# Design review: a nanobody against a Bacteroidota RNA-binding S4 domain-containing protein

Target sequence: MRADVYLWAVRLFKTRATAAEALRSGQVSIGGTEIKASRDVKPGEVLVLRRTGYHQHFEITGLPRTRVGPSLVPGLLREVTPPEERERRELWEFAQRASAGYGGLGRPTKKDRRDLNDFME

Starting nanobody: EVQLQESGGGLVQAGGSLRLSCAASGSNFSLLEFGWYRQAPGKQREVVAVIFASGTTKYVDSVKGRFTISRDNAKNTVYLQMNSLKPEDTAVYYCNVEDVLNPDESEWGKGTLVTVSS

Backbone model:
Amino acid sequence: MRADVYLWAVRLFKTRATAAEALRSGQVSIGGTEIKASRDVKPGEVLVLRRTGYHQHFEITGLPRTRVGPSLVPGLLREVTPPEERERRELWEFAQRASAGYGGLGRPTKKDRRDLNDFME
Amino acid sequence: EVQLQESGGGLVQAGGSLRLSCAASGSNFSLLEFGWYRQAPGKQREVVAVIFASGTTKYVDSVKGRFTISRDNAKNTVYLQMNSLKPEDTAVYYCNVEDVLNPDESEWGKGTLVTVSS
Repeated sequence: MRADVYLWAVRLFKTRATAAEALRSGQVSIGGTEIKASRDVKPGEVLVLRRTGYHQHFEITGLPRTRVGPSLVPGLLREVTPPEERERRELWEFAQRASAGYGGLGRPTKKDRRDLNDFME
Repeated sequence: EVQLQESGGGLVQAGGSLRLSCAASGSNFSLLEFGWYRQAPGKQREVVAVIFASGTTKYVDSVKGRFTISRDNAKNTVYLQMNSLKPEDTAVYYCNVEDVLNPDESEWGKGTLVTVSS
């Protein structure tokens, strides 16, 4: 299964196009090597996603046929992020929530927080 | 899709305590991260406390030592124990949930009012 299809199918990215862009920009690696969108991924491999301020590690535990609903994702993907990276993520995520202004009656989206994060270095 | 129901708000005198509850339904609770937020009249909604999927908790400085966030996975419920309440804690309190693996799964509750009188 192609990496871009897998990343989209397990809901790590909203669209296949955004998954492909993350791969093209070097945000995803296996074994310390950046992978291309066309690389076939296999169960047992560990995807490393570069986030702002930390790296997130996912073990592939299954390959779906198509994009799945959220309830099926735990059977296909297991987060194996090292404790140090998890602690860095949690500290960084809380700092972002504490500094963000959630105005009015609207719902803040995940995208709104990501856009702020991109500007904050 | 996750649906959230807050409860436990009300009127309390300064120095008192309240326990807010947020029942989550319709999802895999073990991958979710929860937060309590509050919005005072005329102010922006602000974070109060977060509980991560790992169980780690974090608090804004103004509530540290007074508020405790916790979760009960068996009941799919998140709590906010609020002790030593002050009039400045008066706000509508909102439960929020986010999916670690799925950014499309982010929801807010409708809020519960907490009024702290002097």

The site centers on a target helix that mixes charged residues (Arg89, Glu90, Glu93, Arg97) with nonpolar ones (Leu91, Phe94, Ala98). At the outset, the binder's CDR2 and framework Val47 lie against this helix. Binder Glu33 forms a salt bridge with target Arg89, and binder Glu98 with target Arg97 and Arg113. In CDR3, Leu101 reaches a hydrophobic patch at target Phe58 and Val73.

All structures and binding effects here are computed predictions, not measurements. Numbering runs sequentially along each chain and follows no antibody scheme. Every substitution is in the binder, and each candidate is compared with the baseline, the best design so far.

## Candidate 1

The combination p.Asn28Tyr/p.Leu31Ile/p.Phe52Val/p.Asp104Glu scores far below the starting design. It yields no reliable complex, so its contacts are unknown. In the baseline, binder Leu31 rests on target Pro74, and binder Phe52 on target Glu90 and Glu93. Valine may cover too little of that helix, but any of the substitutions could be responsible.

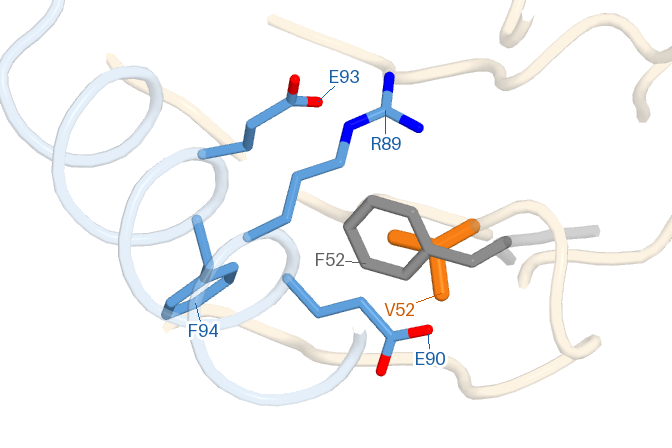
The site of p.Phe52Val, with the old side chain gray, the new one orange, and target Arg89, Glu90, Glu93 and Phe94 blue. Each close-up shows one of several predicted models, with close polar atoms joined by dashes; a bond that most other predictions lack is treated as absent in the text.

## Candidate 2

In CDR3, p.Ser106Asn is predicted to be harmless, ranking about level with the baseline, and is not kept. Serine has no stable partner, and the larger asparagine only grazes target Arg107 and Thr109. The binder shifts and loses packing on target Pro74 and Arg11, with no evident net cost.

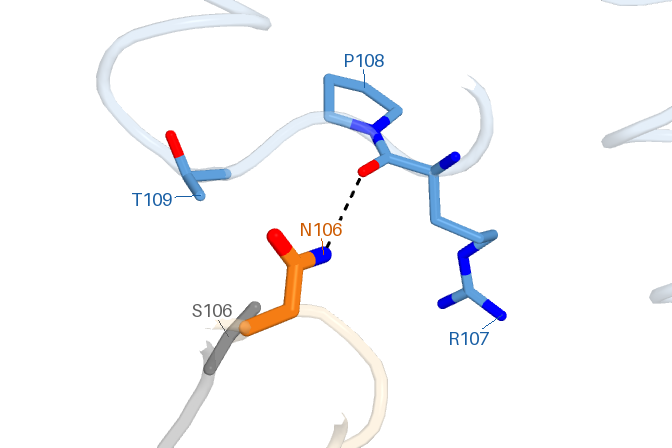
Binder p.Ser106Asn beside target Arg107, Pro108 and Thr109.

## Candidate 3

The CDR2 substitution p.Ser54Tyr is predicted to be helpful. Serine hydrogen-bonds to target Glu90, whereas tyrosine bonds to target Glu79 and lies against Arg86. Its advantage probably comes from carrying a hydroxyl farther out on a ring that can itself pack. Nearby loops adjust, with binder Ser30 replacing Leu31 against target Pro74. Tyr54 enters the baseline.

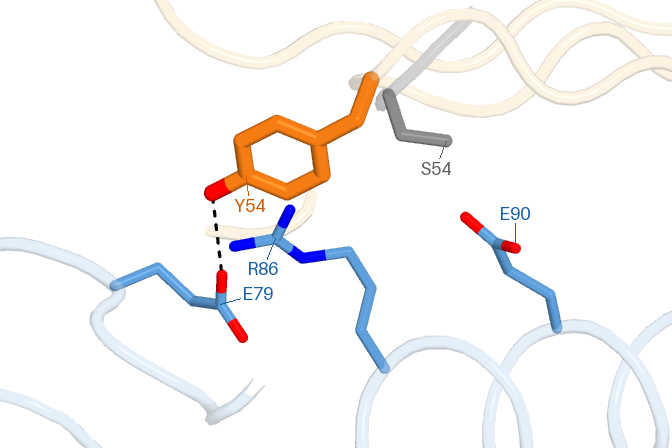
Binder p.Ser54Tyr among target Glu79, Arg86 and Glu90.

## Candidate 4

The pair p.Tyr54Ser/p.Glu98Arg ranks lower than the new baseline. Serine returns to target Glu90, giving up the tyrosine's contacts. In CDR3, the charge reversal trades a salt bridge with target Arg97 for one with Glu93, and the pose moves. Binder Arg98 also sits near target Arg89 and Arg97, so repulsion may contribute.

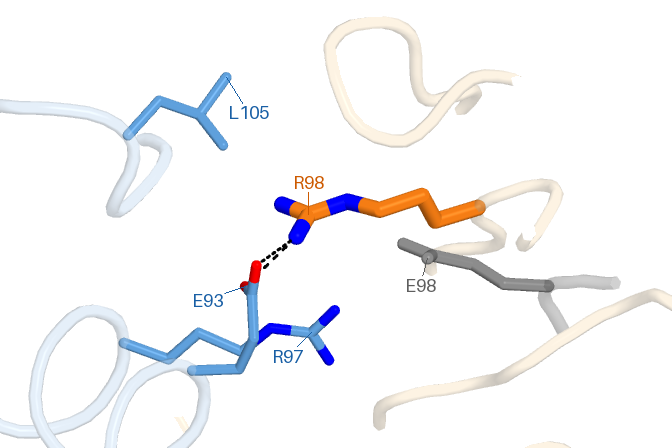
Binder p.Glu98Arg with target Glu93, Arg97 and Leu105.

## Candidate 5

With p.Ser30Trp/p.Thr56Lys/p.Lys58Trp/p.Asn102Val comes a large predicted loss, and the binder cannot be placed with confidence. Its Thr56 normally hydrogen-bonds to target Glu90, while its Lys58 lies along target Glu90 and Phe94. Enlarging both could crowd CDR2 against the helix, although the other substitutions also alter contacting residues.

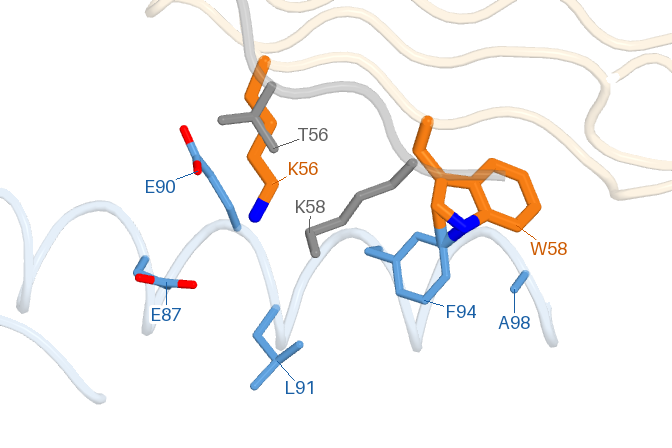
Binder p.Thr56Lys/p.Lys58Trp facing target Glu90, Leu91 and Phe94.

## Candidate 6

The set p.Phe52Ile/p.Tyr54Leu/p.Glu98Leu/p.Pro103Phe is predicted to bind far worse. No dependable pose emerges. Leucine can reproduce neither the hydrogen bond from binder Tyr54 to target Glu79 nor the salt bridge from binder Glu98 to target Arg97, so these nonpolar replacements plausibly leave target charges without partners.

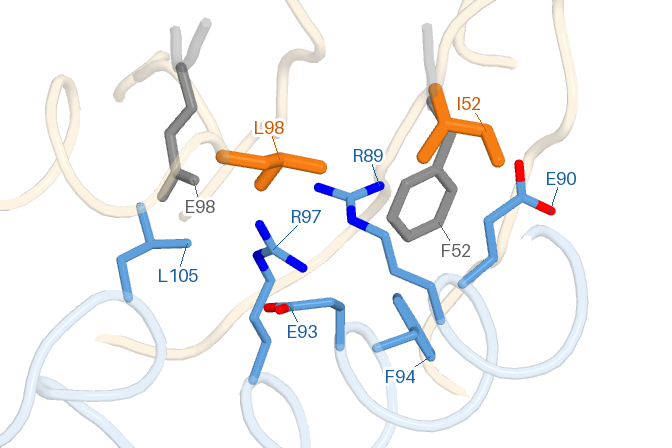
Binder p.Phe52Ile/p.Glu98Leu overlaid on the baseline pose, near target Glu90, Glu93 and Arg97.

## Candidate 7

Combining p.Glu33Leu/p.Tyr54Asn/p.Leu101Tyr/p.Asp104Ser is predicted to be very harmful. The binder loses the acid that pairs with target Arg89 and the ring that meets Arg86, while gaining bulk beside target Phe58. Each is a plausible liability, but without a trustworthy complex the cause stays open.

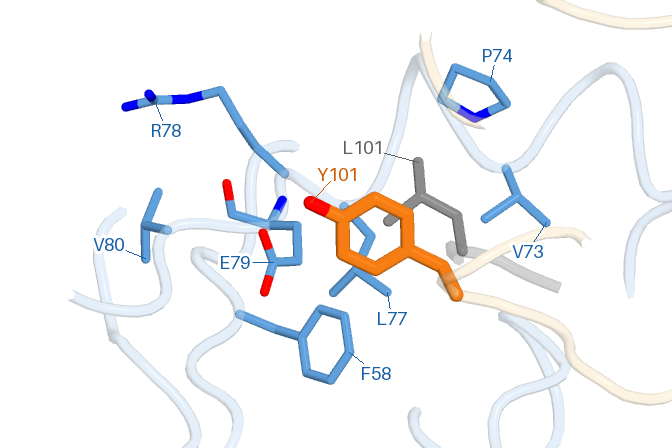
Binder p.Leu101Tyr overlaid on the baseline pose, near target Phe58, Val73, Leu77 and Glu79.

## Candidate 8

The candidate carrying p.Phe52Asn/p.Lys58Tyr/p.Leu101Trp/p.Asp104Tyr ranks far lower, and its placement is also uncertain. Asparagine removes the aromatic surface that covers target Glu90 and Glu93. Tryptophan may be too large for the space binder Leu101 occupies beside target Phe58 and Glu79, though neither effect is isolated.

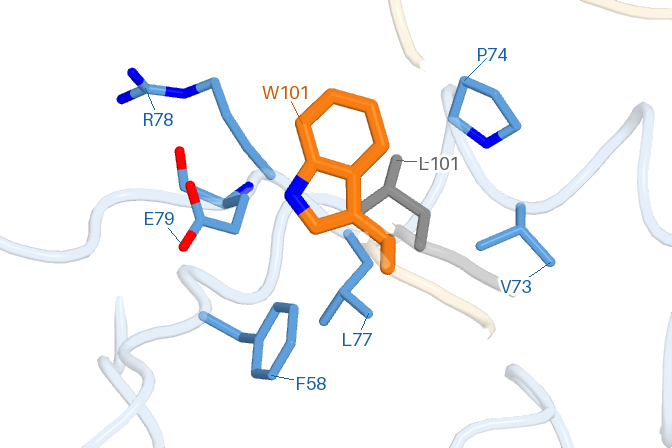
Binder p.Leu101Trp overlaid on the baseline pose, near target Phe58, Val73 and Leu77.

## Candidate 9

The set p.Asn28Asp/p.Glu33Asp/p.Glu98Gln/p.Leu101Val scores above the baseline, and all four substitutions are carried forward. In CDR1, Asp28 has no lasting contact, and the shorter Asp33 keeps the salt bridge to target Arg89. Binder Gln98 holds target Arg97 by a hydrogen bond in place of a salt bridge.

As the pose shifts, binder position 101 moves from target Phe58 and Glu79 to Leu12 and Leu77. Backbone hydrogen bonds now link binder Val101 to target Arg51 and binder Val100 to target Gln56. The smaller valine may let CDR3 settle closer, but this gain belongs to the whole set.

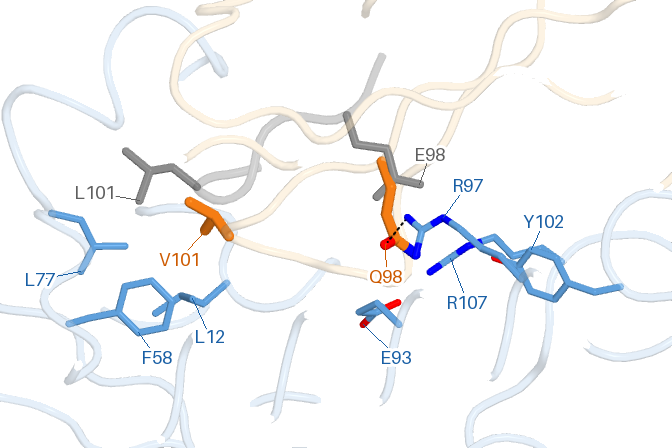
Binder p.Glu98Gln/p.Leu101Val with target Leu12, Phe58, Leu77 and Arg97.

## Candidate 10

For p.Ser27Leu/p.Phe52Tyr/p.Lys58His/p.Asn102Gly, the result is a large predicted loss. Binder Tyr52 adds hydrogen bonds to target Glu93 and the backbone of Glu90 and Phe94. However, histidine drops the lysine's packing on target Glu90 and Leu91, and glycine gives up target Leu12. Binder Asp33 also approaches the like-charged target Glu93. These costs apparently outweigh the new bonds.

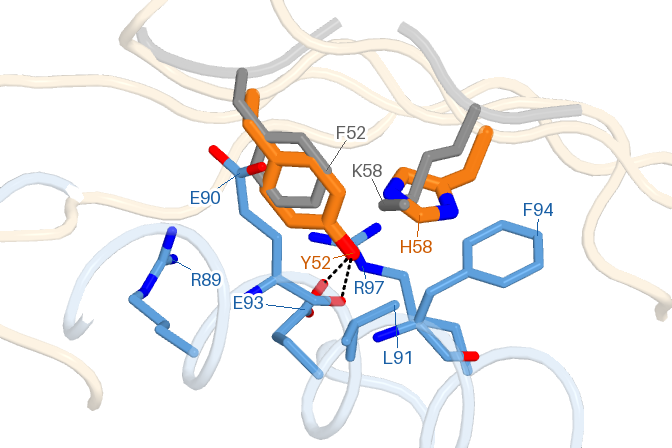
Binder p.Phe52Tyr/p.Lys58His against target Glu90, Leu91, Glu93 and Phe94.

## Candidate 11

On its own, the reversion p.Val101Leu is predicted to bind worse. Leucine retains the contact with target Leu12 and the backbone bond to Arg51, but touches target Phe58 instead of Leu77. This isolates a preference for valine in this background. Since both residues are hydrophobic, size or shape is the likely reason.

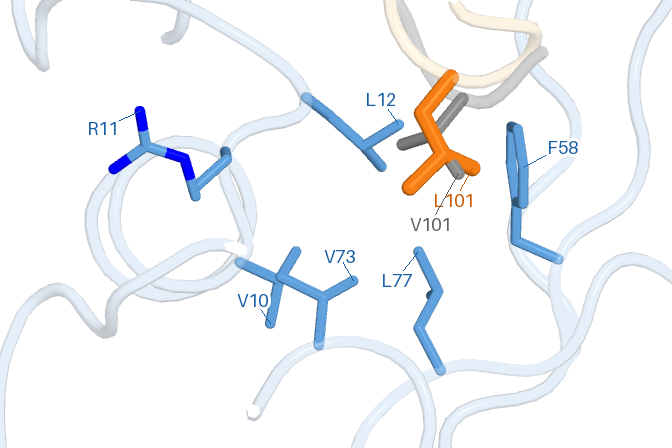
Binder p.Val101Leu among target Leu12, Phe58, Val73 and Leu77.

## Candidate 12

The combination p.Phe52Trp/p.Tyr54Phe/p.Tyr59Pro/p.Val101Glu scores far below the baseline and gives no credible pose. Glutamate would bring a charge to nonpolar target Leu12 and Leu77, and phenylalanine lacks the hydroxyl that bonds to target Glu79. Proline could also distort the strand leaving CDR2. Their effects cannot be separated.

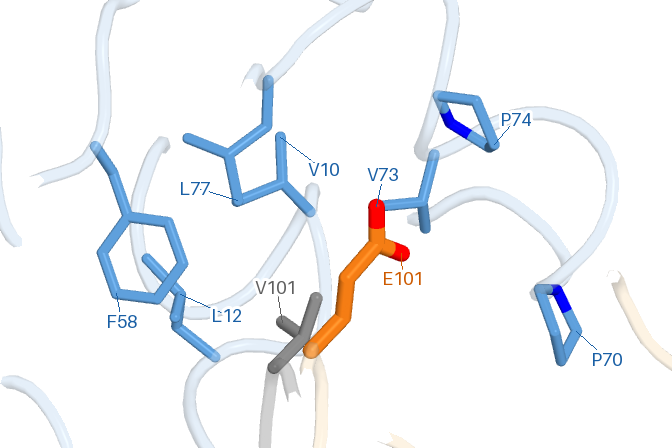
Binder p.Val101Glu overlaid on the baseline pose, near target Leu12, Phe58 and Leu77.

## Candidate 13

In CDR3, p.Val100Ser/p.Val101Ile is predicted to be harmful. Serine preserves the backbone bond to target Gln56 but loses the packing on Arg89. Isoleucine meets target Leu12 and Phe58, as leucine does in candidate 11. Less nonpolar surface at position 100 or more bulk at 101 could explain the result, which comes despite a new salt bridge from binder Glu105 to target Lys14.

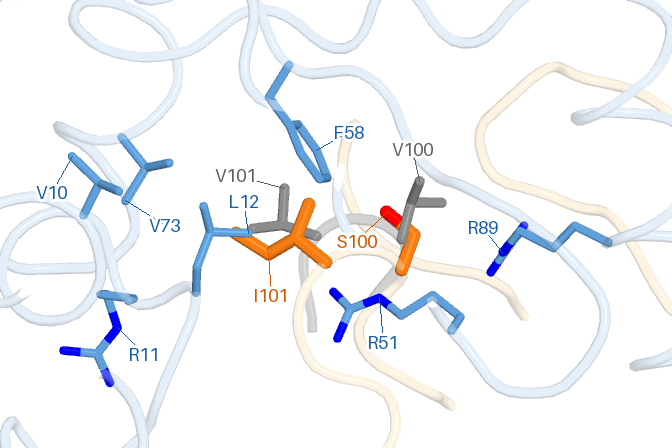
Binder p.Val100Ser/p.Val101Ile with target Leu12, Arg51, Phe58 and Arg89.

## Candidate 14

The pair p.Ser30Arg/p.Ser106Asn brings a predicted gain and becomes the baseline. Neither serine has a stable contact, whereas binder Arg30 in CDR1 lies against target Pro70 and binder Asn106 brushes target Lys110. The pose shifts, bringing binder Phe29, Leu31 and Phe52 onto target Pro74, Glu79 and Phe94, respectively, while CDR3 gives up contacts with target Arg51 and Lys14.

Because p.Ser106Asn alone changes little in candidate 2, the long arginine is the likelier contributor, though that comparison uses a different baseline.

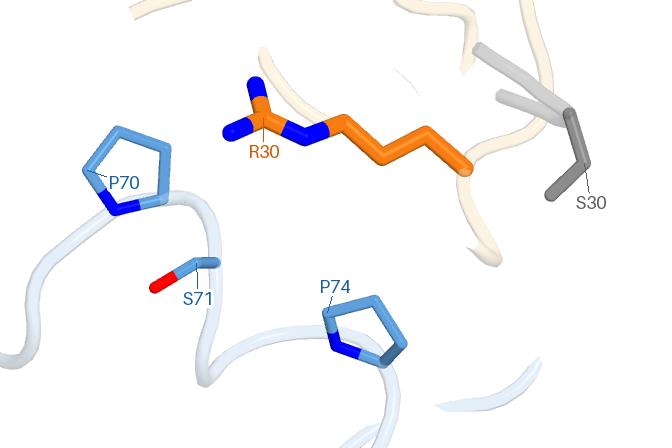
Binder p.Ser30Arg beside target Pro70, Ser71 and Pro74.

## Candidate 15

With p.Lys58Arg in CDR2, the design ranks about the same, and lysine stays. Arginine keeps the packing on target Leu91 and Phe94 but loses that on Glu90. Either long, positively charged side chain seems adequate in this background.

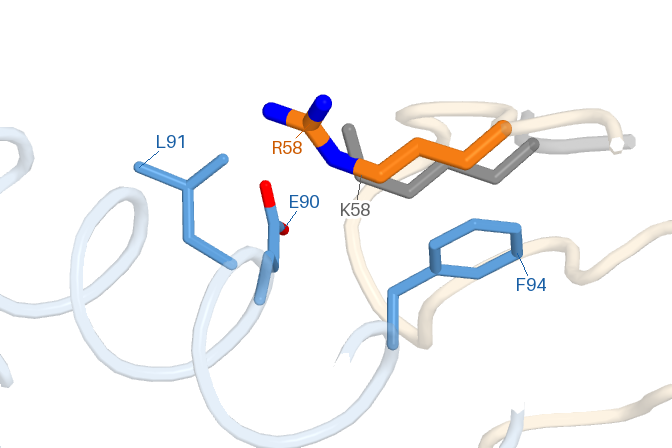
Binder p.Lys58Arg against target Glu90, Leu91 and Phe94.

## Candidate 16

The set p.Tyr54Ser/p.Lys58Arg/p.Val101Ile/p.Asn106Asp is predicted to bind far worse. Serine gives up target Glu79 and Arg86, and arginine loses target Glu90. Isoleucine recovers the backbone bond to target Arg51 but leaves Phe58, which the baseline valine now touches. Aspartate only skims target Arg107. The packing gained by binder Phe29, Leu31 and Phe52 in candidate 14 disappears, suggesting a disturbance across several loops.

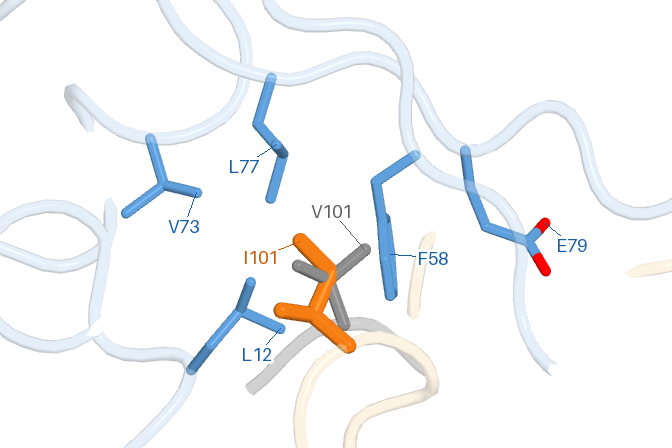
Binder p.Val101Ile among target Leu12, Phe58, Val73 and Leu77.

## Candidate 17

Alone, p.Tyr54Ser ranks lower. Serine again bonds to target Glu90 in place of the tyrosine's contacts with Glu79 and Arg86. The binder shifts, and its Phe29, Leu31 and Phe52 lose the same packing as in candidate 16. Tyr54 therefore appears to help position the binder as well as making contacts of its own.

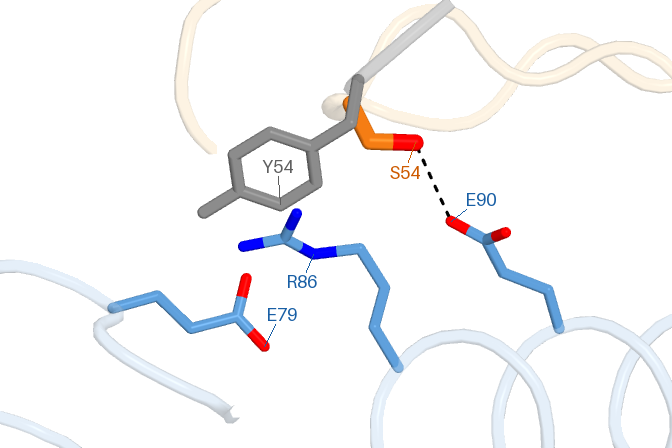
Binder p.Tyr54Ser among target Glu79, Arg86 and Glu90.

## Candidate 18

Together, p.Tyr54Ser/p.Lys58Arg score far below the baseline. The contact losses combine those of candidates 15 and 17, yet the drop exceeds that for serine alone. The lysine's packing on target Glu90 may matter more once the tyrosine is gone, so a substitution tolerated singly can still carry a cost in combination.

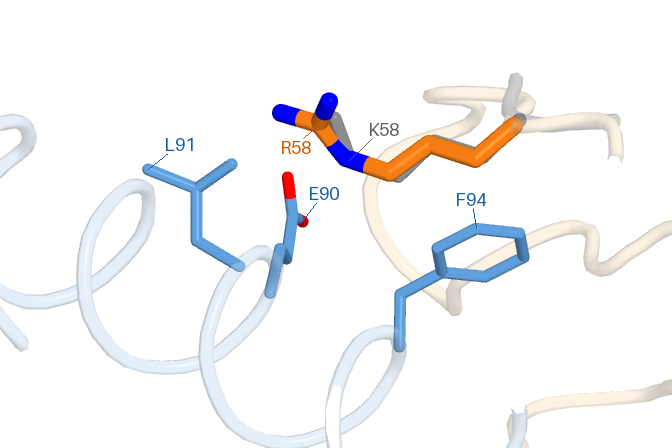
Binder p.Lys58Arg beside target Glu90, Leu91 and Phe94.

## Candidate 19

The combination p.Tyr54Trp/p.Tyr59Asn/p.Val100Glu/p.Asp104Phe is predicted to be very harmful. Tryptophan packs broadly but hydrogen-bonds to target Glu90 instead of Glu79. Glutamate gains a salt bridge with target Arg89 while losing the backbone bond to Gln56, and phenylalanine loses the backbone bond to target Lys110. The altered pose also puts binder Asp33 near target Glu93. The added contacts seem unable to offset these changes.

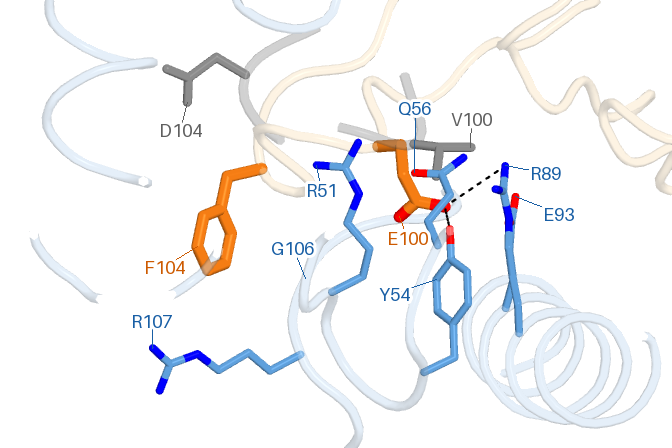
Binder p.Val100Glu/p.Asp104Phe, with the old binder overlaid on the new pose, near target Gln56, Arg89, Gly106 and Arg107.

## The final design

Candidate 14 is the best overall and ranks far higher than the start. It carries p.Asn28Asp/p.Ser30Arg/p.Glu33Asp/p.Ser54Tyr/p.Glu98Gln/p.Leu101Val/p.Ser106Asn, and its interface is predicted with confidence.

Final sequence: EVQLQESGGGLVQAGGSLRLSCAASGSDFRLLDFGWYRQAPGKQREVVAVIFAYGTTKYVDSVKGRFTISRDNAKNTVYLQMNSLKPEDTAVYYCNVQDVVNPDENEWGKGTLVTVSS

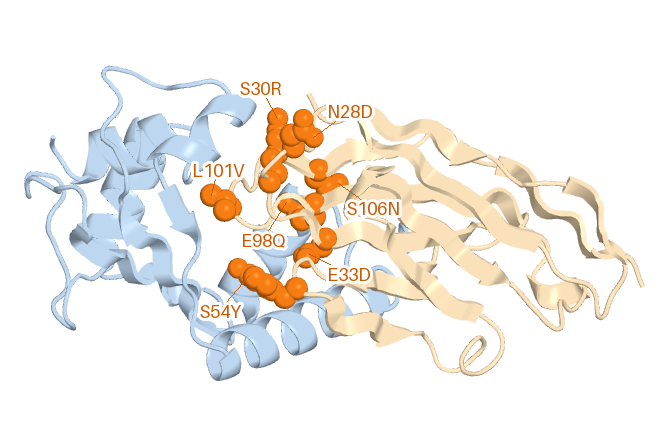
The final complex, with the target pale blue, the binder pale orange and side chains that differ from the start as orange spheres.

## What this target wants from a binder

The predictions most clearly favor two binder residues, each supported by single substitutions. Tyr54 offers a hydroxyl to target Glu79 and a ring to Arg86. Val101 supplies a compact hydrophobic group for the patch around target Leu12 and Phe58.

Along the helix, the favored design keeps aromatic Phe52, hydrogen-bonding Thr56 and long, basic Lys58 around target Glu90 and Phe94, with nonpolar Val47 and Val50 alongside. Binder Asp33 pairs with target Arg89, binder Tyr37 bonds to target Arg97, and binder Gln98 ends up bonded to target Arg113. Binder Val100 and Asp104 make backbone hydrogen bonds with target Gln56 and Lys110, while binder Arg30 reaches target Pro70. These roles rest mostly on modelled contacts and grouped substitutions, so they are less certain.

The predictions disfavor replacing binder Tyr54, especially together with Lys58, and enlarging Val101. More tentatively, they argue against replacing Phe52, putting a positive charge at position 98, or making position 100 polar. Extra hydrogen bonds or salt bridges bring no predicted gain in several candidates that also lose existing packing.